# Side-chain changes in a minibinder against glycine cleavage system H protein

A loop lysine, met by a cluster of acidic binder side chains, was the most distinctive residue of the site on the target, bacterial glycine cleavage system H protein. The binder was a 64-residue minibinder that engaged this site through two helices. All structures described here, and every gain, loss or lack of change in binding, were computational estimates rather than measurements.

Target sequence: MGIVRGCEIPEDLMYNVDNNVWLRKEDDGSVTIGMTSYACALAGQIVSYTPKGAGKDIKKDKSAATVESGKWVGPLKSPVSGTVVSSNDEVAKDPGLINKDPYGSGWIAKLTPTDFAGDSGELKTGADALTAFEEKMTADGFGGC

Starting binder sequence: MSVREIIESFRAVARELHREGLDEEEDELYAVEKEFMKDPGDRRIARRLIRLIERLRRILARLQ

Structure prediction before any mutation:
Amino acid sequence: MGIVRGCEIPEDLMYNVDNNVWLRKEDDGSVTIGMTSYACALAGQIVSYTPKGAGKDIKKDKSAATVESGKWVGPLKSPVSGTVVSSNDEVAKDPGLINKDPYGSGWIAKLTPTDFAGDSGELKTGADALTAFEEKMTADGFGGC
Amino acid sequence: MSVREIIESFRAVARELHREGLDEEEDELYAVEKEFMKDPGDRRIARRLIRLIERLRRILARLQ
Repeated sequence: MGIVRGCEIPEDLMYNVDNNVWLRKEDDGSVTIGMTSYACALAGQIVSYTPKGAGKDIKKDKSAATVESGKWVGPLKSPVSGTVVSSNDEVAKDPGLINKDPYGSGWIAKLTPTDFAGDSGELKTGADALTAFEEKMTADGFGGC
Repeated sequence: MSVREIIESFRAVARELHREGLDEEEDELYAVEKEFMKDPGDRRIARRLIRLIERLRRILARLQ
């Protein structure tokens, strides 16, 4: 488990660091995406989650879901183009799961990528992701989780 | 409209744009809202956001 300024950043995930989004490749070729623990720290308590329905297409860097806290509203920008396989019904019932378990039960969308190899070049993992998140935290003036 | 009412209207429209897959409209709404949140007391920026919300609601209404 990687940790940057007290924020958990699992080293085995892929990240779009600028958009503060994680991606996990699944065994069946789909991907799961969600908010990082750092994104959750910035947003505060999540109170609303509006996903796209199954079968909808999402282009890279476009919104896969609208996520809202009391002080923040934002798109979760997809790291890759793909078609929605599913949204998270448990998060729909309890948006606070995003805060409680952002890398597990708090996942935001599952997609079938349309060009994973072509879209994934900017994604970071392992030590490179940890370095990039520390640089982003410095640029953001963020002291730690 | 108060700042609170503007923010609530923005959130409602953002959800609808997302559900309808209106990505370019959603991007525009977030960009103008970002400017509004820098200085919510600026009447010029507030009116710009209000007019955008009204225009986007008309677009959404035509999809009904």

In the starting model that lysine, target Lys62, formed salt bridges with Glu24 and Asp27 of the binder's second helix and lay against Asp23, which paired with target Lys52. From the same helix, Glu26 hydrogen-bonded to target Thr66, and Tyr30 covered target Val73, Gly74 and Pro75. On the binder's first helix, Phe10 and Arg11 rested on target Val73, Arg11 and Arg15 paired with target Glu68, and Arg19 touched target Thr50. Binder His18 lay against the target segments Thr50 to Lys52 and Ser63 to Ala65. Each mutant was made from, and compared with, the best design up to that point, called the working design.

(1) In the calculations, changing binder Glu16 to Ala appeared to boost binding. Neither side chain made a lasting contact with the target from this first-helix position, so the contacts did not explain the gain. Alanine favors helices and may have steadied this one. The change was carried forward.

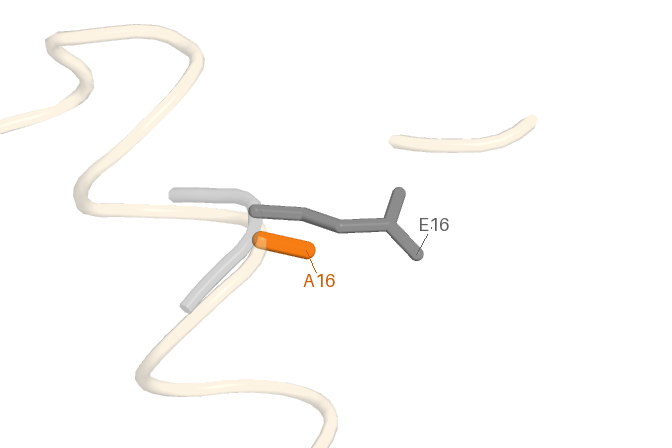
Binder Glu16 to Ala, with the old side chain in gray and the new one in orange; target residues, blue in the close-ups, are here too distant to be drawn. These views use one predicted model apiece and draw its polar contacts as dashes; only those that persist from model to model count as bonds in the text.

(2) Changing Arg15 to Asn in the binder was expected to lower affinity sharply. The arginine had lain against target Glu68 and formed a salt bridge with it, whereas the mutant could not be placed reliably on the target. Asparagine is short and neutral, and probably supplied neither the reach nor the charge for this pairing. Arg15 was retained.

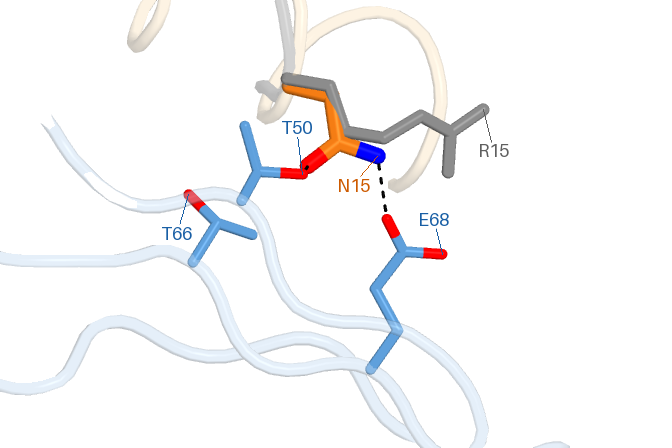
Binder Arg15 to Asn, with target Thr50, Thr66 and Glu68.

(3) The Arg11 to Asn mutant, set against the working design, was predicted to be a far weaker binder. Binder Arg11 had contacted target Val73, paired with Glu68 and hydrogen-bonded to the backbone of Ser69, Gly70 and Trp72. No convincing complex emerged with asparagine, whose small amide presumably could not span these partners. The change was discarded.

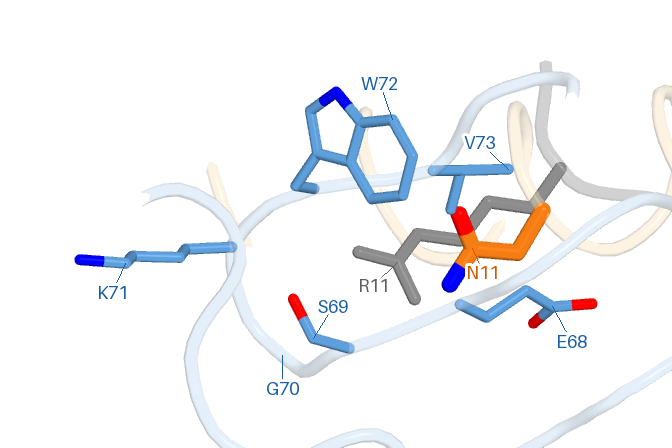
Binder Arg11 to Asn, with the target stretch from Glu68 to Val73.

(4) Once His18 was changed to Tyr, the binder was predicted to bind more tightly. Tyrosine preserved the hydrogen bonds to the backbone of target Thr50 and Lys52, and added a contact with Thr66 and a bond from its own backbone to Lys52. It gave up the hydrogen bond to target Ser63 and the contacts with Pro51 and Ala64. Elsewhere, binder Arg11 lost its salt bridge to target Glu68 and its bonds to Ser69 and Trp72. Burial of a more hydrophobic ring may have outweighed these losses. Tyr18 joined Ala16 in the working design.

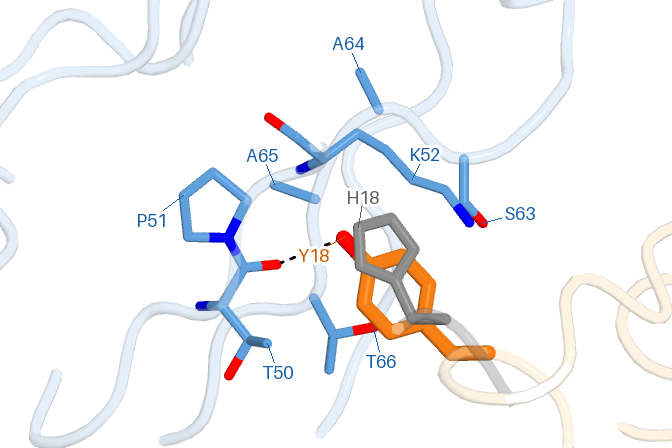
Binder His18 to Tyr, with target Thr50 to Lys52 and Ser63 to Thr66.

(5) For binder Arg15 to Glu, the computed verdict was severe impairment of binding. The arginine had formed a salt bridge with target Glu68, and the mutant had no dependable bound arrangement. Glutamate would face a like charge there, although the similar result with neutral asparagine suggested that losing the arginine was damaging enough. Arg15 stayed.

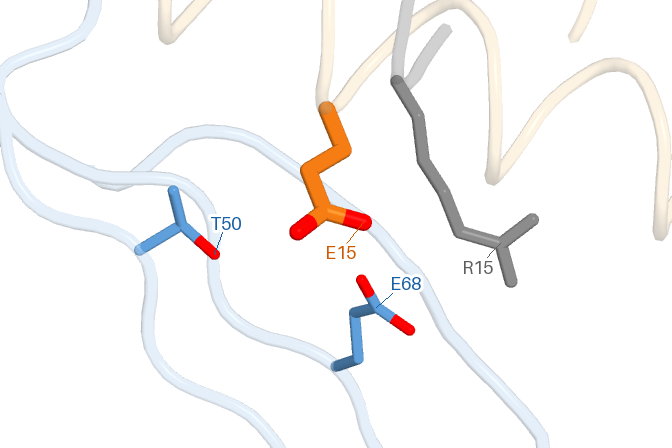
Binder Arg15 to Glu, with target Thr50 and Glu68.

(6) Relative to the working design, binder Arg11 to Ala was predicted to be highly detrimental to binding. At this stage the arginine hydrogen-bonded to the backbone of target Gly70 and leaned on Val73, and with alanine the binder's placement became uncertain. Arg11 thus seemed important even in a model that lacked its salt bridge. The mutant was set aside.

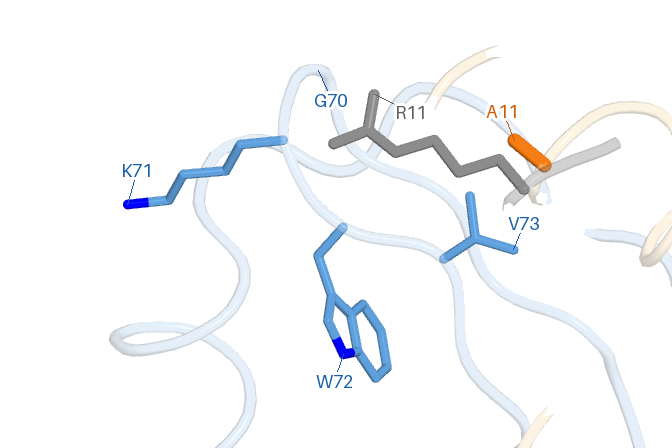
Binder Arg11 to Ala, with target Gly70, Lys71, Trp72 and Val73.

(7) In the modelling, binder Tyr30 to Glu appeared to compromise binding severely. The ring had extended from the second helix over target Val73, Gly74 and Pro75, and no reliable complex was found without it. This largely nonpolar stretch of strand, where glycine leaves room for a flat ring, was probably a poor place for a carboxylate that prefers water. Tyr30 was kept.

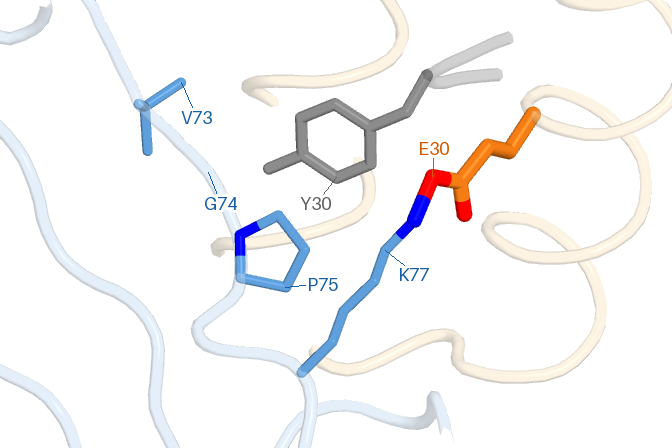
Binder Tyr30 to Glu, with target Val73, Gly74, Pro75 and Lys77.

(8) Changing Asp27 to Pro in the binder was expected to reduce affinity greatly. The aspartate had paired with target Lys62, whereas the mutant found no well-defined position. Proline removed the charge and, lacking a backbone amide hydrogen, may also have distorted the second helix. This mutant could not separate the two effects, and it was not carried forward.

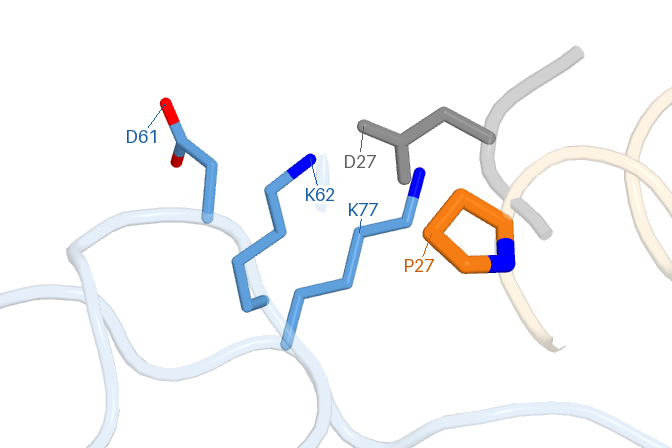
Binder Asp27 to Pro, with target Asp61, Lys62 and Lys77.

(9) Compared with the working design, the Arg11 to Leu mutant was modelled as a much weaker binder. Leucine might in principle have replaced the arginine's nonpolar contact with target Val73, but its side chain could not hydrogen-bond to the Gly70 backbone. No credible complex resulted, suggesting that hydrophobic contact alone was insufficient here. Binder Arg11 remained.

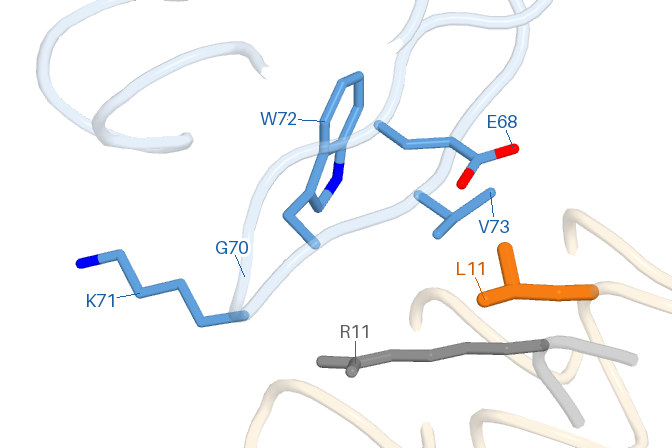
Binder Arg11 to Leu, with target Glu68 and Gly70 to Val73.

(10) Once Arg11 was changed to Trp, the binder's predicted hold on the target became far weaker. The contacts with target Gly70 and Val73 gave way to an uncertain placement. Tryptophan offers bulk and a hydrogen-bond donor, but its rigid, neutral ring probably could not imitate a flexible chain with a charged tip. The change was dropped.

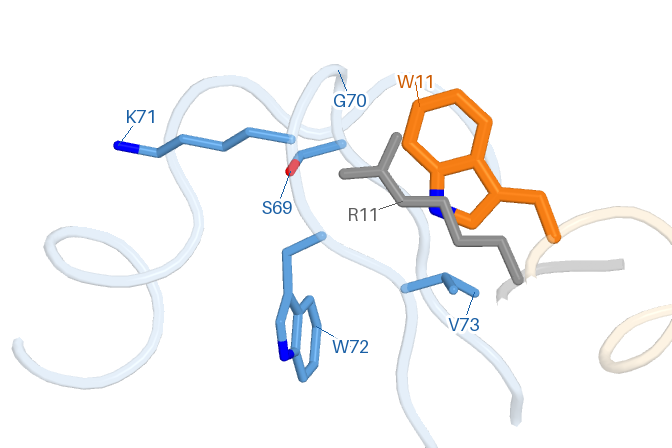
Binder Arg11 to Trp, with the target stretch from Ser69 to Val73.

(11) For binder Asp27 to Glu, the prediction was a large impairment of binding. Although the charge that had paired with target Lys62 was conserved, the mutant could not be positioned with confidence. The extra methylene may have put the carboxylate out of register with the lysine, but the contacts did not account for so large an effect. Asp27 was retained.

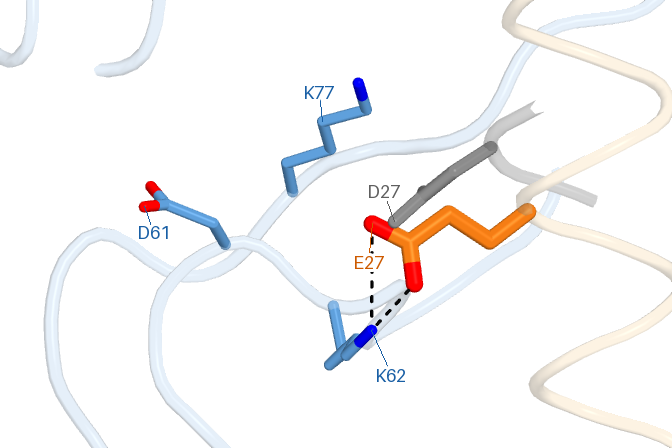
Binder Asp27 to Glu, with target Asp61, Lys62 and Lys77.

(12) Binder Asp23 to Glu was computed to be strongly detrimental to binding relative to the working design. The aspartate, early in the second helix, had rested against target Lys62, and the longer acid yielded no trustworthy complex. Charge alone again seemed insufficient, with side-chain length or local helix geometry a possible cause. Asp23 stayed.

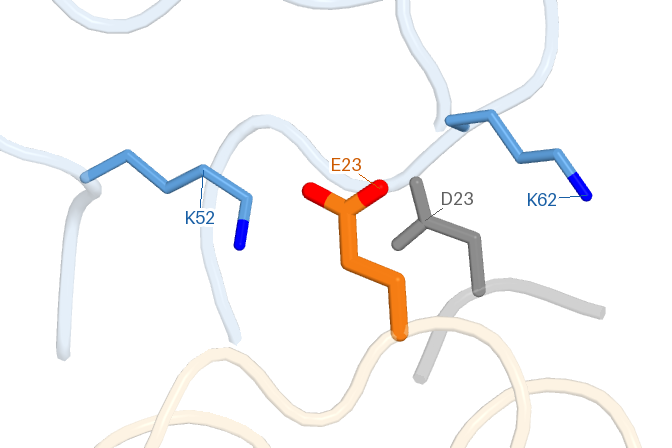
Binder Asp23 to Glu, with target Lys52 and Lys62.

(13) By the computed estimate, binder Glu24 to Arg appeared to weaken binding greatly. The glutamate had formed a salt bridge with target Lys62, and no settled binding mode was obtained after the change. Reversing the charge probably turned attraction to the lysine into repulsion. The working design kept Glu24.

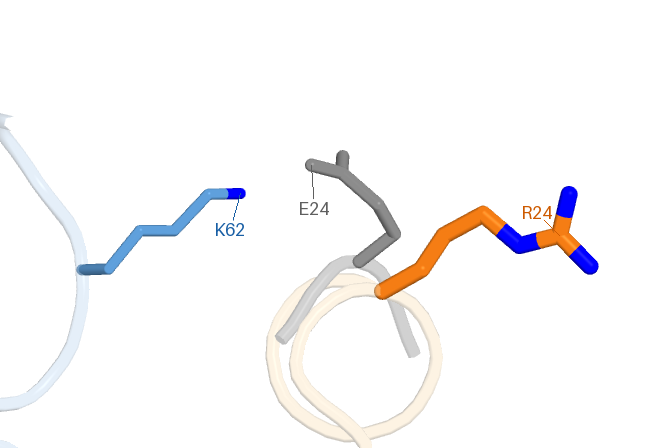
Binder Glu24 to Arg, with target Lys62.

(14) Changing Tyr18 to Phe in the binder was expected to raise affinity. Removing the hydroxyl ended the side-chain hydrogen bonds to the backbone of target Thr50 and Lys52, but the ring kept its other contacts and added Pro51 and Ala64. Binder Arg11 also recovered its bond to the backbone of target Ser69. Close nonpolar packing seemed to be worth more at position 18 than those polar bonds. Phe18 was carried forward.

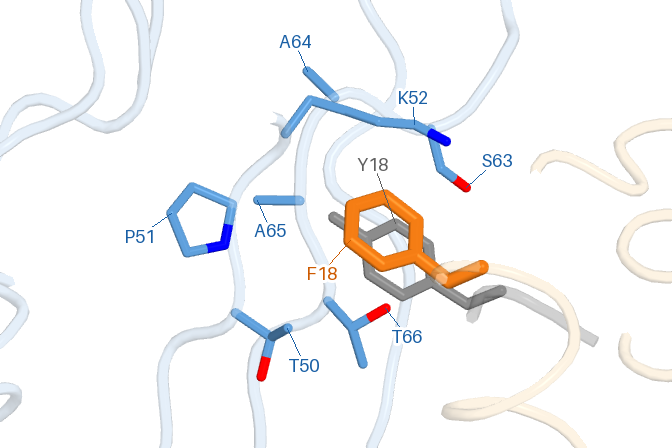
Binder Tyr18 to Phe, with target Thr50 to Lys52 and Ser63 to Thr66.

(15) The Asp23 to Trp mutant was predicted to be a weaker binder than the working design. Tryptophan stayed against target Lys62 and also reached Ile58, while binder Arg11 gained a salt bridge with target Glu68 and binder Tyr30 gained contact with target Val73. However, binder Arg15 and Phe18 no longer lay against target Glu68 and Thr66, respectively. The added contacts may not have repaid these losses and the removal of an acid near target Lys52 and Lys62. The change was not kept.

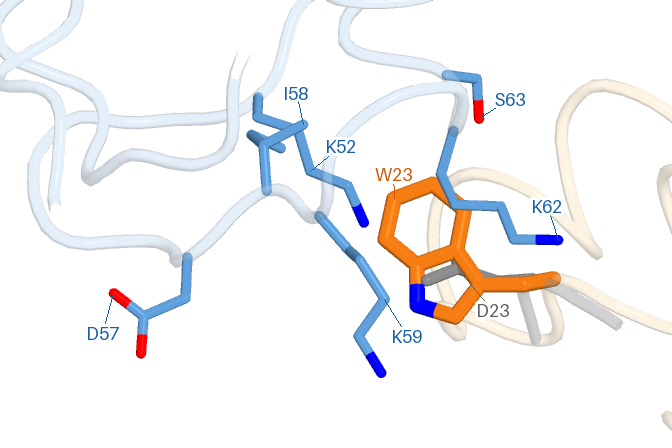
Binder Asp23 to Trp, with target residues including Lys52, Ile58 and Lys62.

(16) Once Phe18 was changed to Leu, the modelled binding became tighter. Leucine still touched target Thr50, Pro51, Lys52, Ser63 and Ala65, but lost Ala64, Thr66 and the backbone hydrogen bond to Lys52. Binder Arg11 regained both contact and a salt bridge with target Glu68, and binder Arg15 shifted its packing from target Glu68 to Thr50. The smaller nonpolar side chain may have let the first helix sit more favorably. Leu18 entered the working design.

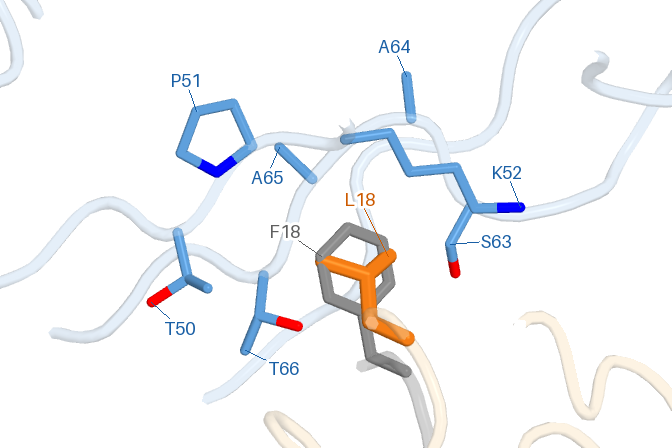
Binder Phe18 to Leu, with target Thr50 to Lys52 and Ser63 to Thr66.

(17) For binder Phe10 to Leu, the computed verdict was essentially no change in binding. Leucine rested on target Val73 as phenylalanine had, although binder Arg15 lost its contact with target Thr50. An aromatic ring therefore seemed unnecessary for this nonpolar contact. With no gain predicted, Phe10 was retained.

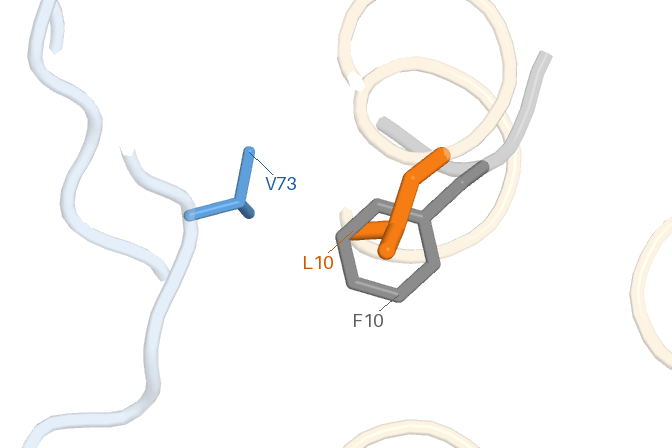
Binder Phe10 to Leu, with target Val73.

(18) Relative to the working design, binder Leu18 to Trp was predicted to be very harmful to binding. Leucine had fitted against target Thr50 to Lys52, Ser63 and Ala65, whereas the mutant gave no reliable complex. The site had accepted single rings, so the fused rings of tryptophan were probably too large. Leu18 remained.

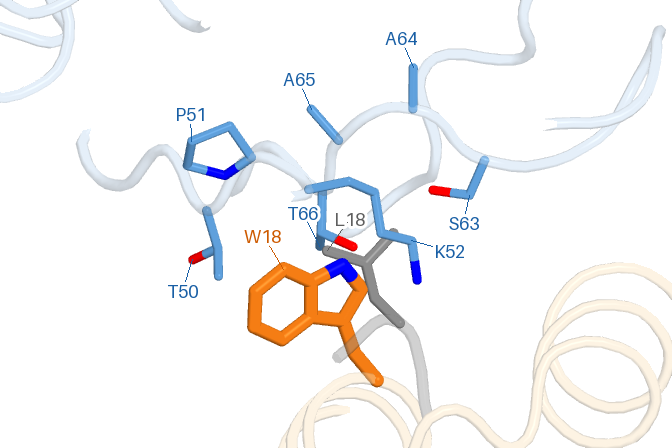
Binder Leu18 to Trp, with target Thr50 to Lys52 and Ser63 to Thr66.

The best design overall was mutant 16, which combined Glu16 to Ala with His18 to Leu, the latter reached through tyrosine and phenylalanine. It was predicted to bind far better than the starting design, and its interface was modelled with confidence.

Final binder sequence: MSVREIIESFRAVARALLREGLDEEEDELYAVEKEFMKDPGDRRIARRLIRLIERLRRILARLQ

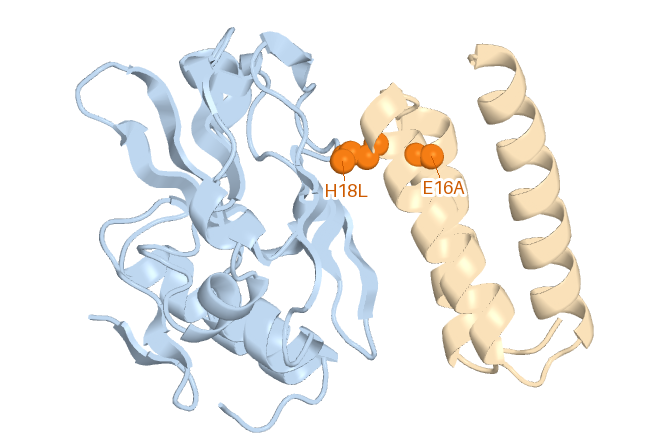
The whole final complex, with the target in pale blue, the binder in pale orange and the changed side chains, Ala16 and Leu18, as orange spheres.

On the binder's first helix, the predictions favored a medium-sized nonpolar side chain at position 18, facing target Thr50 to Lys52, Ser63 and Ala65. Leucine did best, followed by phenylalanine, tyrosine and histidine. They favored arginine at position 11, reaching target Glu68, Val73 and the backbone of Ser69 and Gly70, and at position 15, also paired with Glu68. Position 10 accepted either phenylalanine or leucine, and alanine was preferred to glutamate at position 16, away from the target.

On the second helix, the predictions favored keeping Asp23, Glu24 and Asp27 around target Lys62 and Lys52, and the Tyr30 ring over target Val73 to Pro75. They argued against replacing Arg11 or Arg15, reversing an interface charge, or lengthening Asp23 or Asp27 even to glutamate. Also disfavored were tryptophan at binder position 18 or 23, proline at 27 and glutamate at 30.